User: A tyrosine sits among greasy side chains on the helices of my target, a bacterial glutamine amidotransferase type-2 domain-containing protein.

Target: MCVICASPKGTRQPSISEIKRMFCRNPHGAGYMVAREGRVEIHKGFMNLGDFLAALKSEHFTAADSVVYHFRISTQAGVNPEMTHPFPLSNQREDMKALDVICGCGIAHNGVIRLTTDPAEKEYSDTAIFITDYLSQYILRPSDLHRDEFLNAIGRLIQSKMAILDASGYIATVGSFINDRGLLFSNMYHRM

Starting minibinder: MPNYKGFSDEEVVKKLMKKYKKKGDLTDREWFILIRLVAGQKEKYPDAMKALDEYLEKRAKAQ

Folding the sequences together gives this model.
Amino acid sequence: MCVICASPKGTRQPSISEIKRMFCRNPHGAGYMVAREGRVEIHKGFMNLGDFLAALKSEHFTAADSVVYHFRISTQAGVNPEMTHPFPLSNQREDMKALDVICGCGIAHNGVIRLTTDPAEKEYSDTAIFITDYLSQYILRPSDLHRDEFLNAIGRLIQSKMAILDASGYIATVGSFINDRGLLFSNMYHRM
Amino acid sequence: MPNYKGFSDEEVVKKLMKKYKKKGDLTDREWFILIRLVAGQKEKYPDAMKALDEYLEKRAKAQ
């Protein structure tokens, strides 16, 4: 569906060229999250490349920063900045719509979660519902993100990929990611 | 969502497996609770892990 680019602490950030390629292939909105001062900052709903690049420039990210980027391609028609990623780990549906939010944990997803796909649901994506109704109730502590067999079972359940960033800057992955010179990608971003 | 306040993990797993054996299935929420409690613990919960593996395999094939 989309592409996730995860830059763990100590890892290069994606180049401007890499960012442009991911946005051009996934043009229905971008966002990022960063761990900073014991919290996760989410900034999303960038519906054009110029605004996204300007925001990233203003952050002055370096290899010291733990950052997750998401580039959305929607399977449904229309522009929806509120359903771009990332999302905060919250049990409140309204929190999924926030374009700028401070939270304890953020989530980016690539794929389709059939468990929470509902053709009658017009407001919230499958990912947003999965977070509010499932993950938020069972990822209660930072240590839960280090339980590899739990993360593996989630991957088997959803048959897709997630990057989860906590307030310490740790990035947990669900599903197999591709390592390209230290960056973790949910797919072959140049082919999407 | 089922309320298991005050029950140990072992007691919740037992309740879920009793329902599974009686009804032949669990709700999606109950399956997720079981994942949280038993993932990676095949030796402690062999029957629950077997049921969980069958459920996850069935879901993978249904896509």

Expert: That is target Y138, in a patch with Y134, F150 and L157, bordered by charged residues. All structures and outcomes here come from computation, not measurement.

User: Binder D53, in helix 3, forms a salt bridge with target R156. Does D53S reduce the binder's hold?

Expert: Yes, the predicted hold is reduced. Serine hardly reaches R156, probably being too short to pair with it. The starting design remains the parent.

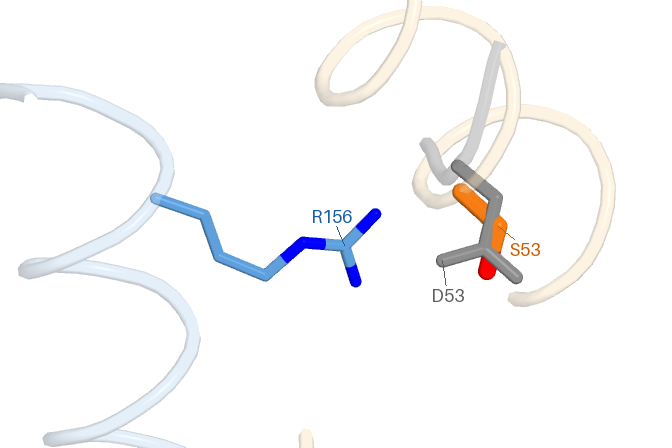
D53S beside target R156, with the old side chain gray, the new one orange and target residues blue. Each close-up shows one of several predicted models, with close polar atoms joined by dashes; the discussion ignores those that don't recur across predictions.

User: Binder F32, in helix 2, nestles among target F130, Y134, Y138, F150, I154 and L157. Tell me what F32M does to affinity.

Expert: It lowers predicted affinity. Methionine loses F130 and F150, suggesting that a flexible chain fills this aromatic pocket less well than a flat ring.

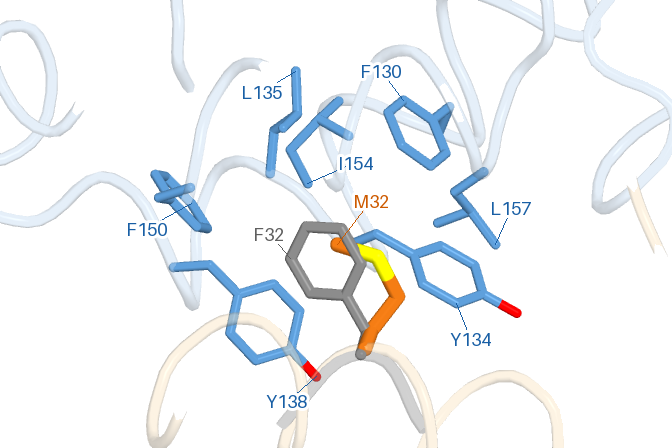
F32M among target F130, Y134, Y138, F150, I154 and L157.

User: In that same pocket, does F32H give the target a stronger partner than the parent?

Expert: No, a far weaker one is predicted, and no reliable pose emerges. Histidine is smaller and more polar, so burying it here is probably costly.

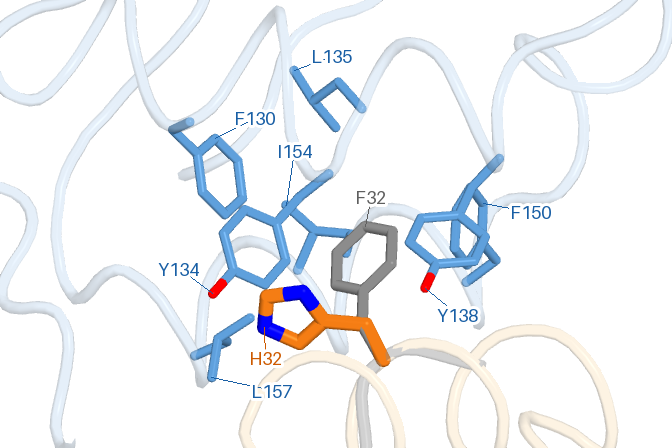
F32H with the surrounding target residues, including Y134, Y138 and F150.

User: Binder D28, in helix 2, touches target L115. Does D28L loosen the hold?

Expert: No, the modelled hold becomes firmer. Leucine touches L115, Y134 and L157, while binder R59 gains hydrogen bonds to the target backbone. Removing a charge beside the greasy patch plausibly helps. This candidate becomes the parent.

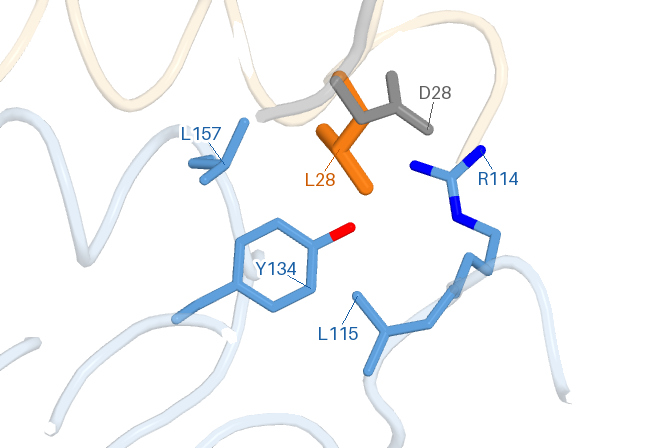
D28L near target R114, L115, Y134 and L157.

User: In helix 2, R29 hydrogen-bonds to the backbone of target D133, F32 fills its pocket and I33 touches target Y138. What does R29E/F32N/I33E do to affinity?

Expert: Predicted affinity falls sharply, and the model cannot place the binder with confidence. The mutations put an acid near D133 and polar groups against hydrophobic surface, but their effects cannot be separated.

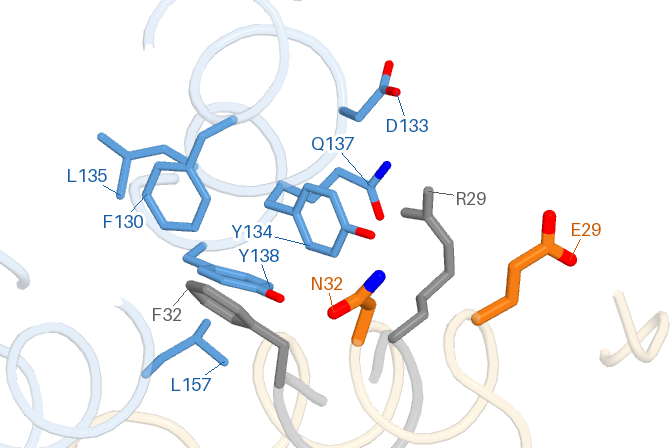
F32N and R29E near target F130, D133, Y134 and Y138.

User: Does I33L alone, at that contact with Y138, make a stronger partner?

Expert: No, an about equivalent one in the prediction. Leucine also rests against Y138, so branching seems to matter little. The parent stays.

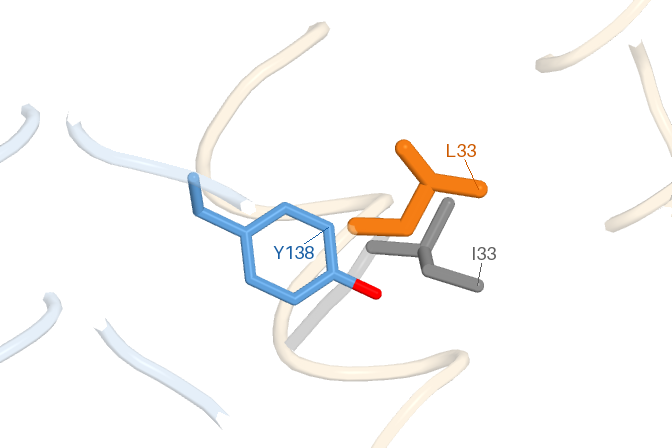
I33L beside target Y138.

User: Binder R36, in helix 2, pairs with target D144, touches F150 and lies near R141 and R147. In helix 3, L56 contacts target A153, R156 and L157, and A60 grazes Q159. Does R36H/L56I/A60G reduce the hold?

Expert: Yes, the computed hold weakens. H36 touches Y138 and F150 and hydrogen-bonds to R147, but the salt bridge is gone. I56 keeps only R156, and G60 still just grazes Q159. Lost packing or glycine's poor helix propensity could contribute, though no single mutation can be blamed.

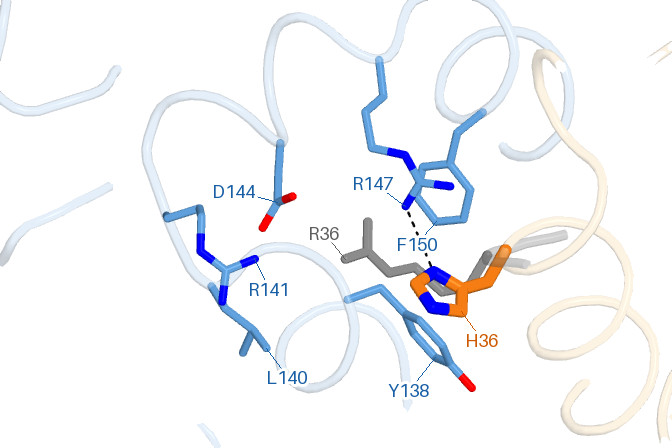
R36H among target Y138, R141, D144, R147 and F150.

User: Tell me what L56H does, where leucine meets A153, R156 and L157.

Expert: It greatly lowers predicted affinity. Histidine keeps all three neighbours and adds a hydrogen bond to R156, so the contacts don't explain the drop. Perhaps a polar ring suits this spot poorly.

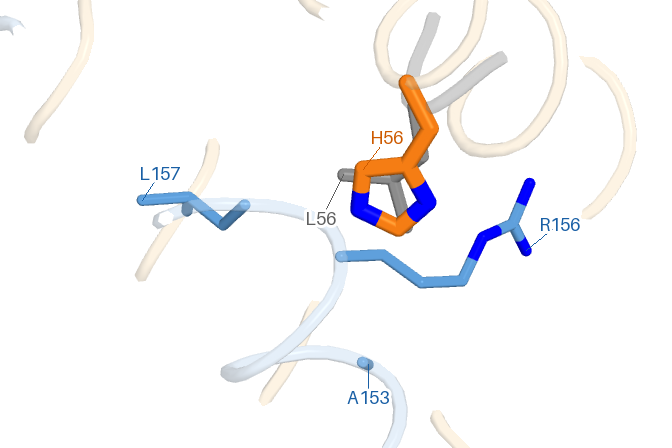
L56H against target A153, R156 and L157.

User: Binder A39, in the loop after helix 2, lies against target F150. Does A39K give a stronger partner?

Expert: No, a much weaker one is expected, with no trustworthy pose. A long, charged lysine may not fit where a methyl group sits.

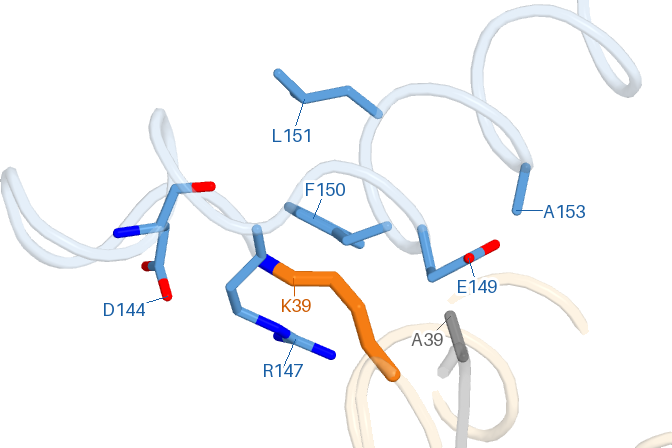
A39K laid onto the parent's pose, near target D144, R147, E149 and F150.

User: Binder A60 only brushes target Q159. Does A60I weaken the hold?

Expert: Yes, the predicted hold is reduced. Isoleucine contacts R156 and Q159, and binder E57 gains a salt bridge to R156. These gains don't account for the result; a beta-branched residue may strain the helix.

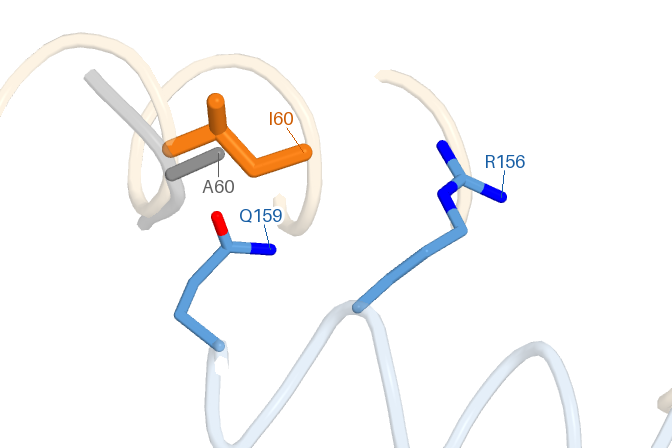
A60I beside target R156 and Q159.

User: Back to R36, paired with D144 but close to R141 and R147. What does R36Y do to affinity?

Expert: It raises predicted affinity. Tyrosine lies against Y138, D144 and F150 and keeps the backbone hydrogen bond to R147. Added aromatic packing and relief from charge repulsion likely outweigh the lost salt bridge. This is the new parent.

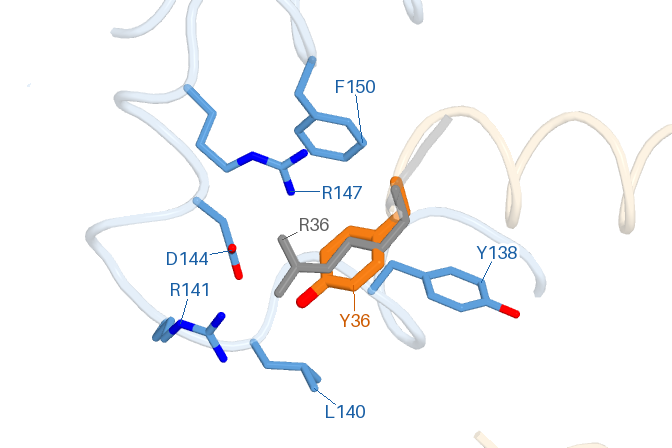
R36Y among target Y138, R141, D144, R147 and F150.

User: Binder E57, in helix 3, scarcely touches target R156. Does E57S make a stronger partner?

Expert: No, the two are modelled as roughly equal. Serine hydrogen-bonds to R156, but such a bond probably gains little over bonding to water. E57 stays.

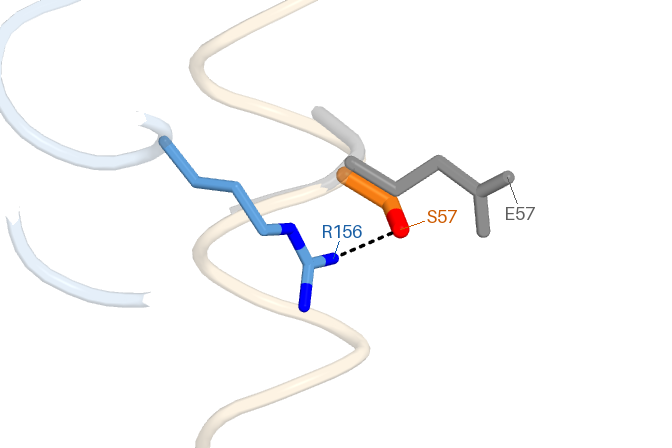
E57S beside target R156.

User: Binder A62, late in helix 3, hydrogen-bonds through its backbone to target R114. Does A62D reduce the hold?

Expert: No, the computed hold is essentially unaffected. Aspartate makes little contact with R114, so the opposite charges apparently go unused. The parent is kept.

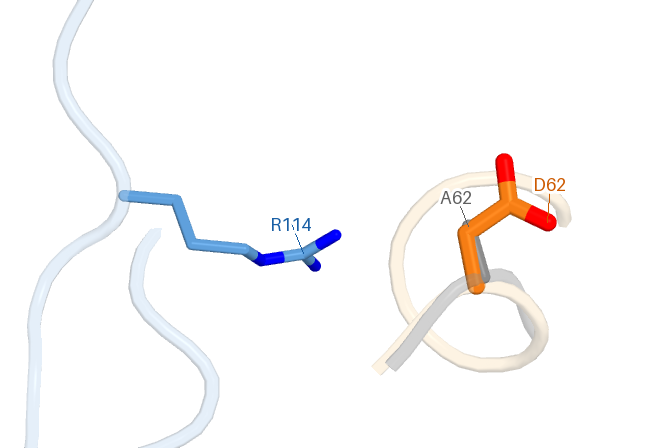
A62D near target R114.

User: Binder L28 touches target L115, Y134 and L157, and I33 touches Y138. R59, in helix 3, contacts L157 and hydrogen-bonds to the backbones of L157 and R114, close to R114's positive charge. Tell me what L28H/I33A/R59V does.

Expert: It raises predicted affinity. H28 retains L115 and Y134, A33 still meets Y138, V59 rests on L157, and E57 pairs with R156. Less repulsion from R114 may help, but no mutation can take the credit alone. All three carry into the new parent.

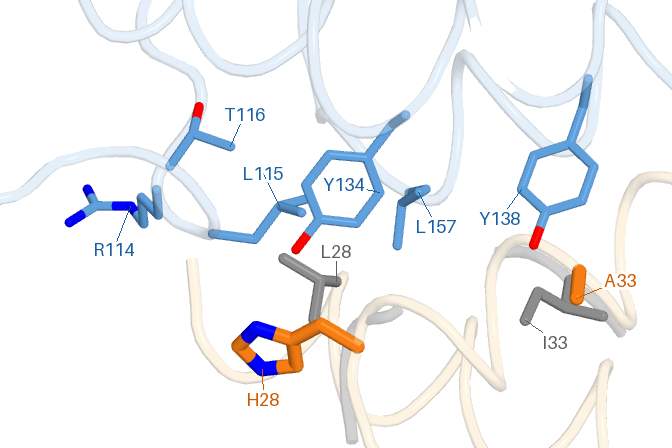
L28H and I33A near target L115, Y134, Y138 and L157.

User: D53 still forms its salt bridge with R156. Does D53N give a stronger partner?

Expert: No, a comparable one is predicted, so D53 stays. Asparagine hydrogen-bonds to R156. Set beside serine's result in an earlier parent, this suggests that reaching R156 matters more than carrying a charge.

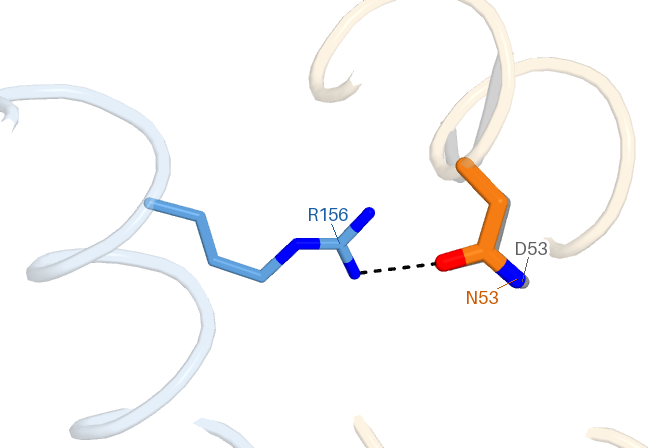
D53N beside target R156.

User: L56 still sits against A153, R156 and L157. Does L56Y loosen the hold?

Expert: Yes, the modelled hold is looser. Tyrosine loses A153, binder I35 loses A153 and L157, and Y36 loses a hydrogen bond to D144. The bulky ring probably disturbs neighbouring packing.

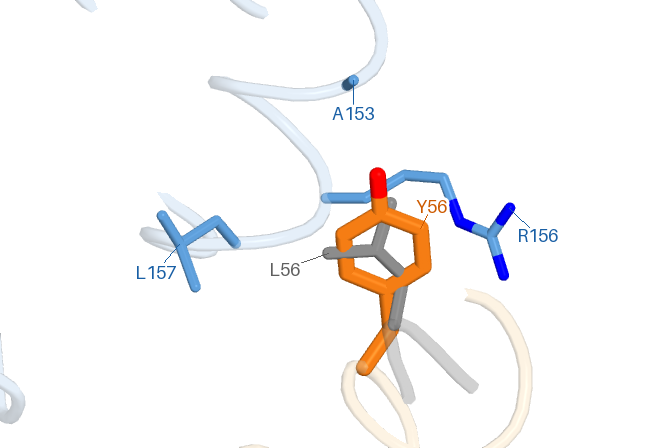
L56Y against target A153, R156 and L157.

User: Which design comes out best overall?

Expert: The current parent, which is D28H/I33A/R36Y/R59V relative to the start. It is predicted to bind far better than the starting design, with a confidently modelled interface.

Final sequence: MPNYKGFSDEEVVKKLMKKYKKKGDLTHREWFALIYLVAGQKEKYPDAMKALDEYLEKVAKAQ

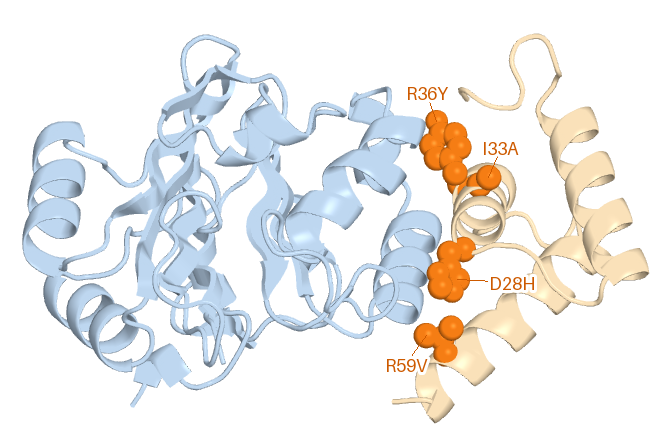
The final complex, with the target pale blue, the binder pale orange and side chains that differ from the start as orange spheres.

User: What does this target want from a binder?

Expert: The predictions favor a hydrophobic core built on binder F32, in the target's aromatic pocket, and L56, against target A153, R156 and L157. Binder I35 and Y55 also cover L157, though neither is varied. Tyrosine is favored over arginine at binder position 36, beside target Y138 and F150, and a small alanine over lysine at 39.

Around that core, they favor an uncharged residue at binder position 28 and a polar side chain at 53 long enough to reach target R156. Positions 33, 57 and 62 look tolerant, while valine at 59 is supported only in combination.

They argue against polar or flexible replacements for F32, histidine or tyrosine at 56, and isoleucine at 60. Extra contacts alone do not guarantee better predicted binding.